# An antibody Fv against an ArsR-type helix-turn-helix protein

A glutamate projecting from a helix, met by side chains from both VH and VL, is the most distinctive residue of this site. It belongs to an HTH arsR-type domain-containing protein from the Parcubacteria group, possibly represented here by a single domain. All structures and effects below come from computation, and none has experimental confirmation.

Target: MRFDSPEADLIFTALGNKTRRRILQRLSQKPARSISELARAFGISNTAASNQIKILEQAELVIRSQRGKYNHVILAPERTLEILLAIASQFS

Starting Fv: VH: DVQLKQSGPGLVQPSQSLSITCTVSGFSGTSYYDHWVRQSPGKGLEWLGVIFSTGVTNYNAAFISRLTISKDNSKSQVFFKMNSLQANDTGIYYCGRKDYRGGISYWGQGTSVTVSS VL: DIQMTQTTSSLSASLGDRVTISCRASQDINLALNWYQQKPDGTVKLLIYYAANLQSGVPSRFSGSGSGTDYSLTISNLEQEDIATYFCQQLLSRTRTFGGGTKLEIK

Structure prediction before any mutation:
Amino acid sequence: MRFDSPEADLIFTALGNKTRRRILQRLSQKPARSISELARAFGISNTAASNQIKILEQAELVIRSQRGKYNHVILAPERTLEILLAIASQFS
Amino acid sequence: DVQLKQSGPGLVQPSQSLSITCTVSGFSGTSYYDHWVRQSPGKGLEWLGVIFSTGVTNYNAAFISRLTISKDNSKSQVFFKMNSLQANDTGIYYCGRKDYRGGISYWGQGTSVTVSS
Amino acid sequence: DIQMTQTTSSLSASLGDRVTISCRASQDINLALNWYQQKPDGTVKLLIYYAANLQSGVPSRFSGSGSGTDYSLTISNLEQEDIATYFCQQLLSRTRTFGGGTKLEIK
Repeated sequence: MRFDSPEADLIFTALGNKTRRRILQRLSQKPARSISELARAFGISNTAASNQIKILEQAELVIRSQRGKYNHVILAPERTLEILLAIASQFS
Repeated sequence: DVQLKQSGPGLVQPSQSLSITCTVSGFSGTSYYDHWVRQSPGKGLEWLGVIFSTGVTNYNAAFISRLTISKDNSKSQVFFKMNSLQANDTGIYYCGRKDYRGGISYWGQGTSVTVSS
Repeated sequence: DIQMTQTTSSLSASLGDRVTISCRASQDINLALNWYQQKPDGTVKLLIYYAANLQSGVPSRFSGSGSGTDYSLTISNLEQEDIATYFCQQLLSRTRTFGGGTKLEIK
């Protein structure tokens, strides 16, 4: 990832919000079964949660996975690892 | 169509290095990961490591001391080098490409490697 | 490392059968599980990613299920071309690991 790229802009925009960072931290422990589950967990509307997930998805930080009647929200473990390692390499 | 073509030697002497080149054609994505996996009669499939599109690597801890994965984006090539091969390193070595959300959806044909004295 | 166990190493079934292949992780892997098919000629193909998502181009008779530590691949209406070895792989931890494989044969 180059710091001056559109990809970097999407990533830093996604991480630049406290609620989105808290959502990512929650997802690091286990998937959410639905956007509604996240909305309840953070005390926000379904629409607000959906908007946050869209921003995270555009940065490729979350994955949507349909399993039966639920559309799970899953932290993208390889993408989050890639970003961490890429940032560390820029400053080491 | 996306193709991953592997090159490299099939017979390696003990203590020597294995080098394999994976050449990728027909791929149009920008966010991708290139994995290396081997298959041996005694151990089945083993994941060896990954290089991200950025050049950052992540290695299986068991191989980190003797494995280097690198790439040349201008040639669309990914390079695999493993040092100090022994008989239990005999097997088939695969390169594979995936994006962040999925699995390894494009695989090389495999490189059969025999380590013998 | 997270250990992946496929307790059935070989499985025989008839054409048209419904076949289920199991995979167990040594700890919760949070749906981070992929299924691969390896044909006898060595060709490897992704079938299922993140437990239940069907890869593009894979027949709909393949499906994935499970959560936590227990996952399954199901083949409905078994066909001759499904003769292969099937591997699960977890991708939650830094070191990815595969199950030992389940070889599927036609009776």

Numbering is sequential along each chain. Binder residues carry VH or VL, and unprefixed residues belong to the target. The glutamate is E78, which shares its helix with E82. VH covers this helix and the loop residue E60, while VL also reaches the strands bearing S65, R67 and H72 and the loop at P31. Each step is compared with the running best, initially the starting Fv.

## The two flanks of the site

Step 1, VL L31I, is predicted to impair binding. The leucine in CDR-L1 lies against P31, R67, H72 and I74, and isoleucine keeps all but H72. VH Y100 also loses A76 and R79, and VL Y50 loses a backbone hydrogen bond to S65. Branching closer to the backbone may leave the side chain poorly shaped to reach the histidine.

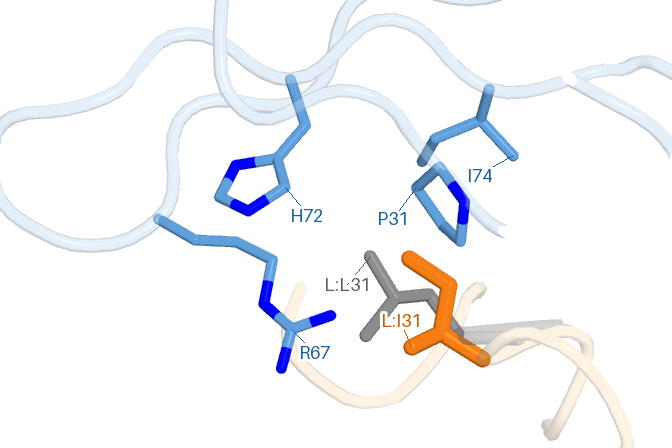
VL L31I with P31, R67, H72 and I74, showing the old side chain in gray, the new one in orange and target residues in blue. These views use one predicted model apiece and draw its polar contacts as dashes; a bond that most other predictions lack is treated as absent in the text.

Step 2 swaps in VH S31A, which the calculation disfavors. The CDR-H1 serine hydrogen-bonds to E60, whereas alanine has no hydroxyl and makes no stable contact. VH Y100 also slips off A76. The E60 carboxylate appears to need a donor here.

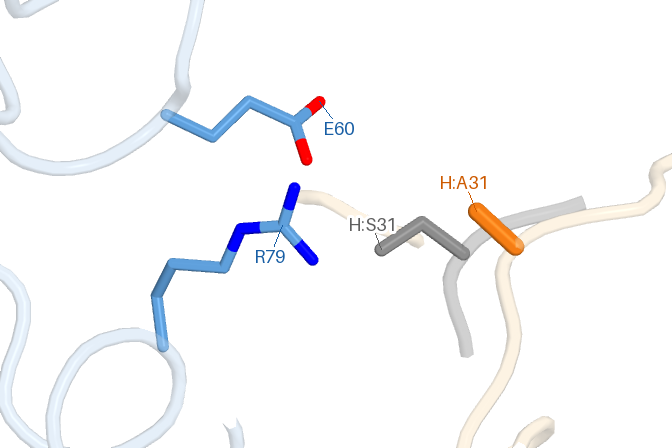
VH S31A with target E60 and R79.

## The acidic helix and the E60 loop

Step 3 combines VH S53D with VL R96Y and is predicted to be advantageous. In CDR-L3, tyrosine gives up the arginine's salt bridge to E78 but still rests against that residue. In CDR-H2, aspartate replaces a serine that only grazes E82, bringing like charges together. VH F52 gains packing on E78 and VH T54 on E82, while VH Y100 loses R79 and VL loosens around S65. Closer packing along the helix may outweigh the electrostatic costs, but neither swap can take the credit alone. Both enter the running best.

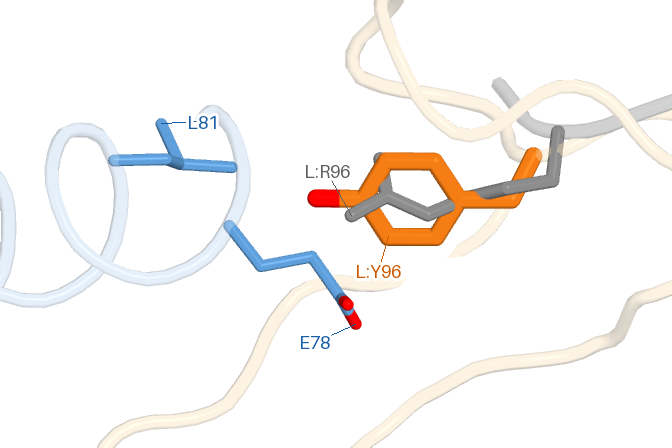
VL R96Y with target E78 and L81.

Step 4, VH S31N, is predicted to be tolerated, with no real change. Asparagine preserves the hydrogen bond to E60 and adds some packing there, and VH D53 no longer sits close to E82. Set beside the alanine result, this suggests that donating the bond matters more than the donor's size. The serine stays.

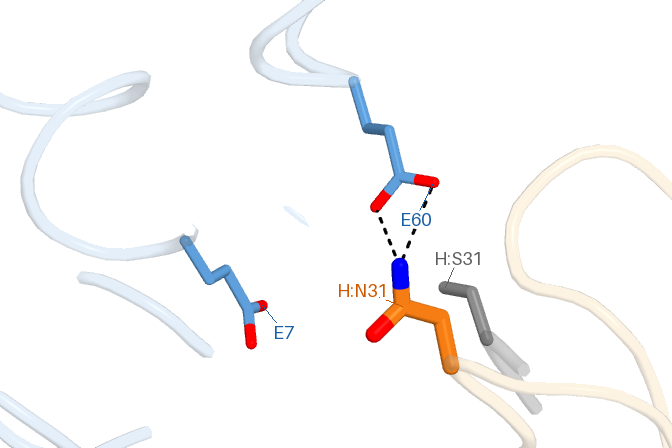
VH S31N with target E7 and E60.

The swap in step 5, VH Y33H, is predicted to be severely damaging. This CDR-H1 tyrosine spans E78 and E82 and hydrogen-bonds to the latter, but the shorter histidine reaches only E78. VH F52, T54 and V56 lose packing along the helix, although VH D53 finds a hydrogen bond to the M1 backbone. The long phenol side chain probably helps seat all of CDR-H2.

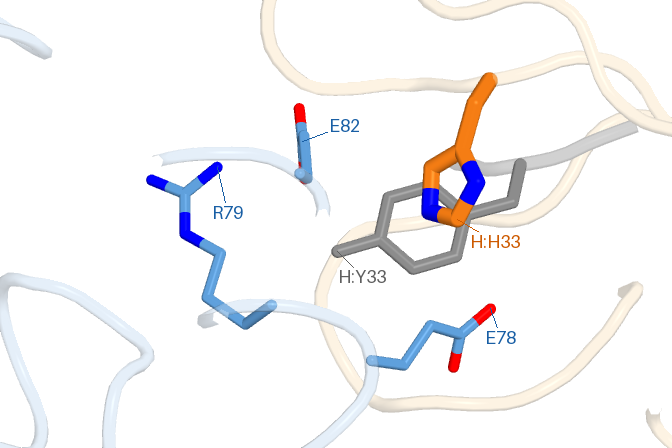
VH Y33H with target E78, R79 and E82.

Step 6, VH Y100D, is disfavored by the calculation. The CDR-H3 tyrosine covers E60, I63 and A76, and aspartate replaces that broad contact with a negative charge near E60. CDR-H2 loses packing on the helix and VH D53 approaches another acid, E7, while VL gains hydrogen bonds around R64 and S65. Lost surface and repulsion are both plausible causes.

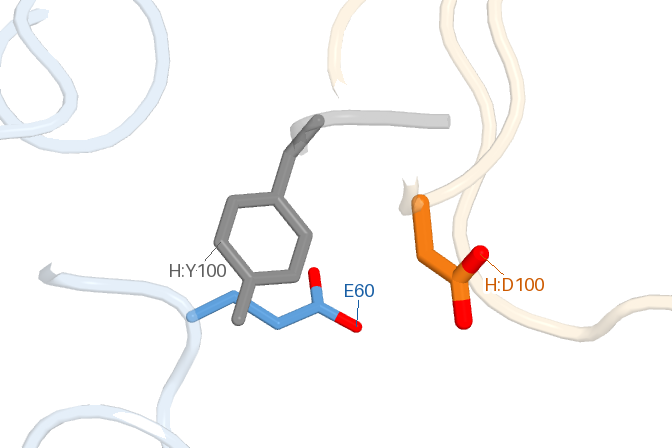
VH Y100D with target E60, the old binder laid onto the new pose.

Step 7 pairs VH R101Y with VL L91I and is predicted to impair binding sharply. The new CDR-H3 tyrosine keeps the arginine's contact with I63 and adds E60, while either side chain at VL 91 only brushes P77 and E78. VL L92 gains P77, but VH S31 loses its bond to E60, and VH F52 and T54 lose helix packing. The ring may crowd E60, and losing a positive charge near an acidic surface could hurt, though this step cannot separate the swaps.

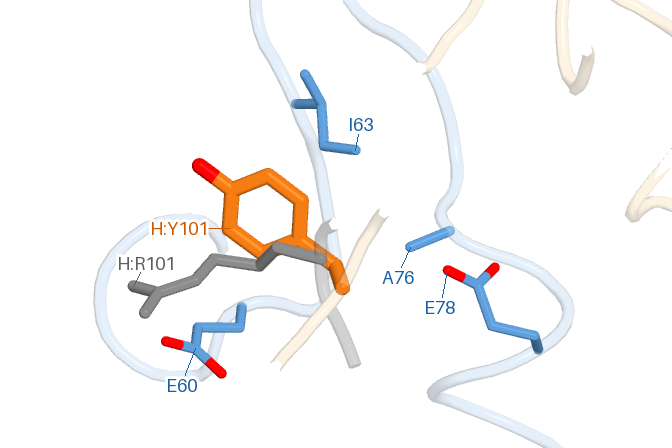
VH R101Y with target E60, I63, A76 and E78, the old binder laid onto the new pose.

## The strands and the P31 loop

The calculation disfavors step 8, VL N53V. The CDR-L2 asparagine hydrogen-bonds to S65, and valine can only lean against it. A branched, nonpolar side chain may fit this polar stretch of strand less well than the amide.

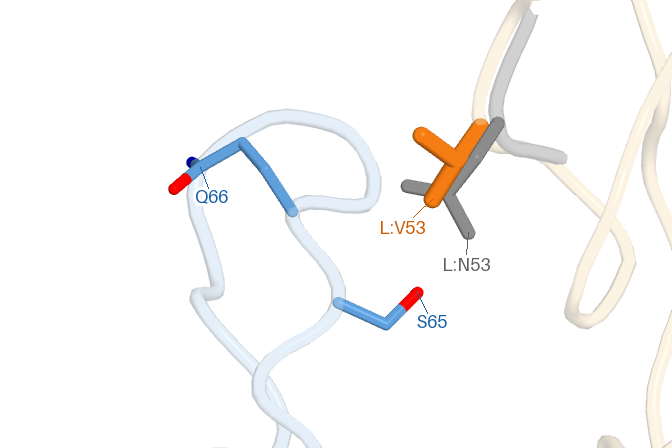
VL N53V with target S65 and Q66.

Step 9, VL N30D, is predicted to be damaging. Both side chains sit against P31 at the edge of CDR-L1, and VL Y50 even regains its backbone bond to S65, so the contacts do not explain the loss. Aspartate does give up the amide's ability to donate a hydrogen bond, which could matter beside the loop backbone.

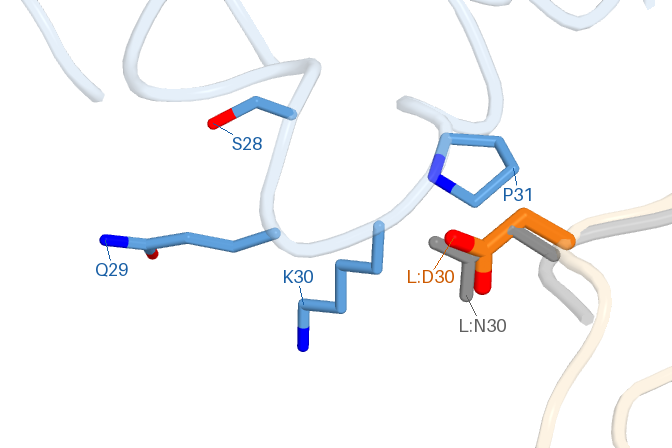
VL N30D with target S28, Q29, K30 and P31.

With VL A52S in step 10, predicted binding is essentially unchanged. Alanine has little contact with R67, and serine adds a hydrogen bond to it, but VL L31 loses H72. The gain and loss may cancel, and the swap is not kept.

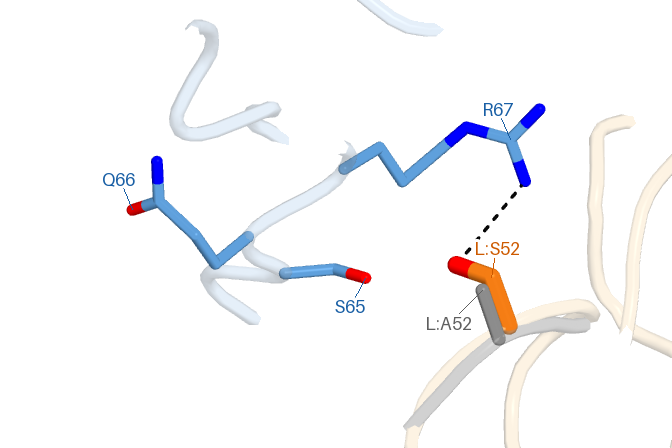
VL A52S with target S65, Q66 and R67.

Step 11, VL L31E, is predicted to improve binding. Glutamate retains the leucine's packing on P31 and replaces its other nonpolar contacts with a salt bridge to R67 and a hydrogen bond to H72. A flexible acid seems to suit an arginine and a histidine better than a hydrocarbon does, and it engages the histidine that isoleucine misses. VL E31 joins the running best.

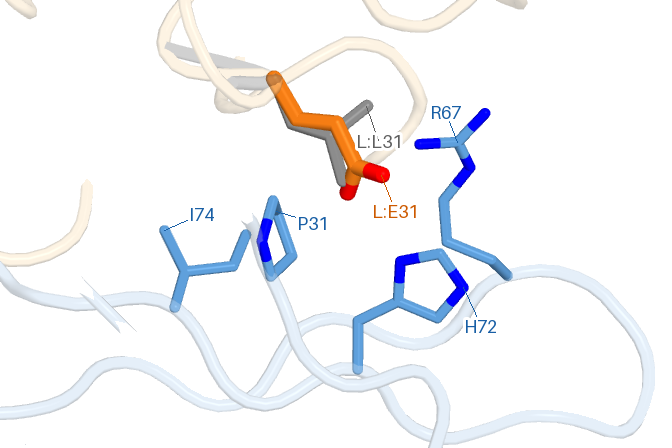
VL L31E with target P31, R67, H72 and I74.

## The helix face and its VL border

Step 12 makes VH Y33G and the reversion VL Y96R, and the calculation strongly disfavors the pair. Both tyrosines lie against E78 beforehand, and afterward no reliable pose emerges. Removing the VH ring and its bond to E82 is the likelier cause, since histidine there is already costly and the starting Fv binds in the model with VL R96. The swaps are not isolated, however.

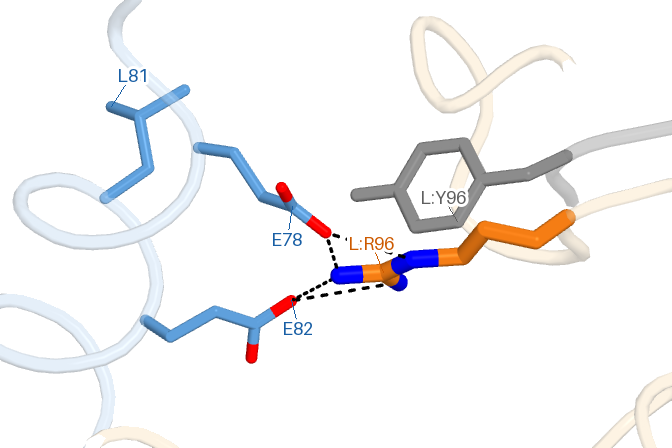
VL Y96R with target E78, L81 and E82.

Step 13, VL N30W, is predicted to be highly damaging. In the running best, the asparagine touches P31 and hydrogen-bonds to the S28 backbone. With tryptophan the complex cannot be placed with confidence, so the new contacts are unknown. The indole may be too bulky for this loop.

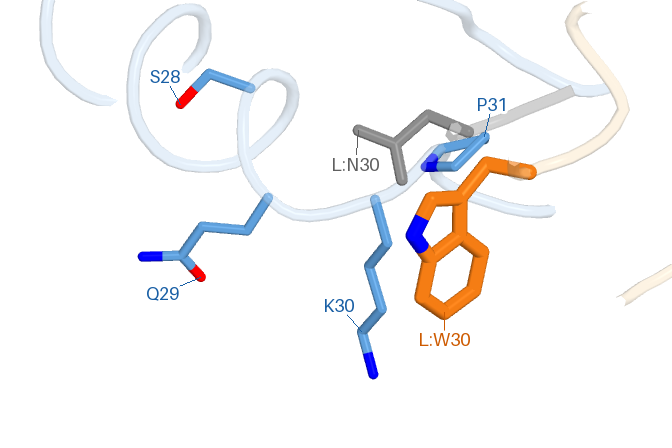
VL N30W with target S28, Q29, K30 and P31.

In step 14, VH S31T together with VL N30W is predicted to impair binding severely. Threonine keeps the hydrogen bond to E60. Tryptophan lies against K30 and P31 without the S28 bond, VL E31 trades packing on P31 for R67, and VH Y100 loses A76. The tryptophan alone is enough for a large loss, so little can be concluded about threonine.

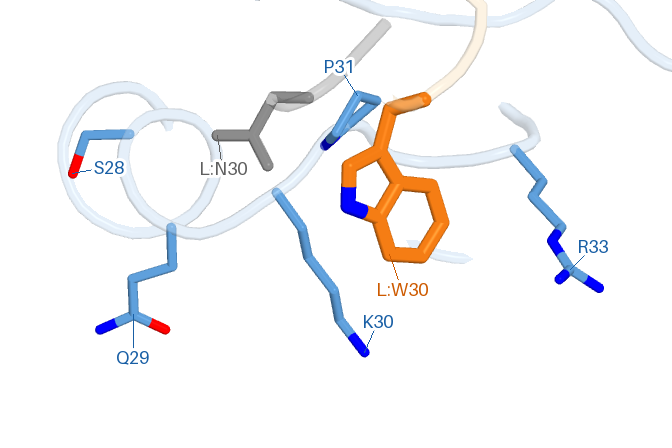
VL N30W with target S28, Q29, K30, P31 and R33.

VL L91I by itself, step 15, is predicted to be tolerated, without gain, and is not carried forward. Both isomers only skim P77 and E78, and VH Y100 loses A76. This points to VH R101Y as the main liability in step 7, although the running best has changed since then.

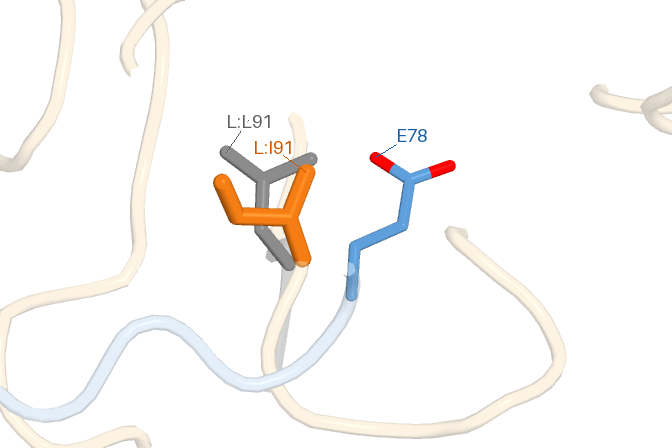
VL L91I with target E78.

## CDR-L2 and CDR-H2 contacts

Step 16, VL N53T, is strongly disfavored by the calculation. Threonine still hydrogen-bonds to S65, while a backbone bond to R67 passes from framework residue VL G66 to VL Y50. These contacts hardly account for so large a loss. Threonine and valine both branch at the beta carbon, which suggests that shape matters here and that a bond to S65 is not sufficient.

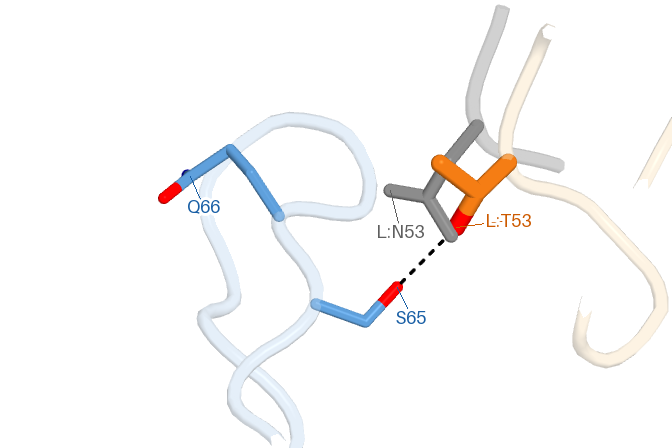
VL N53T with target S65 and Q66.

Step 17 introduces VH F52N and VH K98G, with large predicted damage to binding. The phenylalanine lies against E82, and the CDR-H3 lysine packs against E78 and forms a salt bridge with it. Without them, the model finds no dependable arrangement. Losing aromatic cover and a counter-charge probably undermines the hold on the helix, but their shares are unknown.

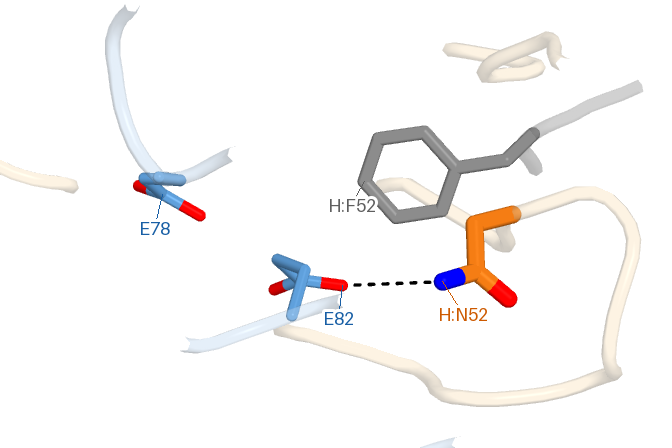
VH F52N with target E78 and E82.

The calculation favors step 18, VH D53A. Alanine removes the negative charge beside E82, and its backbone hydrogen-bonds to that glutamate. VH T54 adds its own backbone bond to E82 and packs against A86, and VH Y100 recovers R79. Relieving repulsion apparently lets CDR-H2 settle onto the helix, which hints that VL R96Y drives the gain in step 3. The alanine is kept.

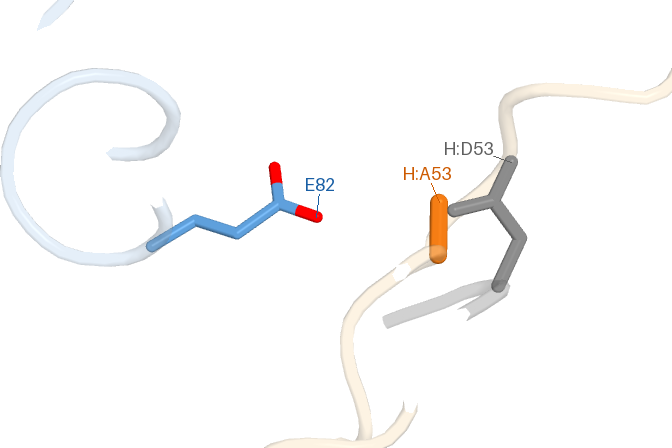
VH D53A with target E82.

## The best design and what the target wants

The best design overall carries VH S53A, VL L31E and VL R96Y relative to the start. Its predicted binding is far better, and its interface is modelled with confidence.

Final Fv: VH: DVQLKQSGPGLVQPSQSLSITCTVSGFSGTSYYDHWVRQSPGKGLEWLGVIFATGVTNYNAAFISRLTISKDNSKSQVFFKMNSLQANDTGIYYCGRKDYRGGISYWGQGTSVTVSS VL: DIQMTQTTSSLSASLGDRVTISCRASQDINEALNWYQQKPDGTVKLLIYYAANLQSGVPSRFSGSGSGTDYSLTISNLEQEDIATYFCQQLLSRTYTFGGGTKLEIK

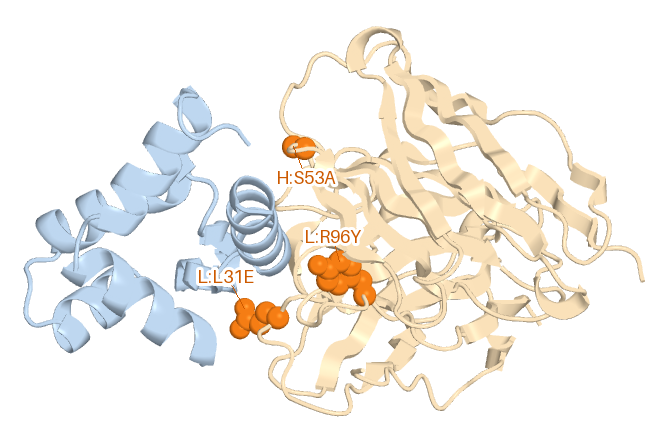
The whole final complex, with the target in pale blue, the binder in pale orange and side chains that differ from the start as orange spheres.

On the E78 and E82 helix, the predictions favor aromatic cover combined with hydrogen-bond donors. VH Y33 has the clearest individual support. VH F52, VH K98 and VL Y96 are worth keeping, though they are tested only in paired swaps. VH 53 does better as a small, neutral alanine than as an acid, with the CDR-H2 backbone bonding to E82.

Around E60 and I63, they favor a donor such as serine or asparagine at VH 31, a broad ring at VH 100 and probably arginine at VH 101. On the VL flank, they favor glutamate at VL 31 to meet R67 and H72, and asparagine at both VL 30 and VL 53. VL 52 and VL 91 accept the conservative swaps tried.

The predictions argue against acids facing E60 or E82, a shorter side chain at VH 33, tryptophan or aspartate at VL 30, and beta-branched residues at VL 31 or VL 53.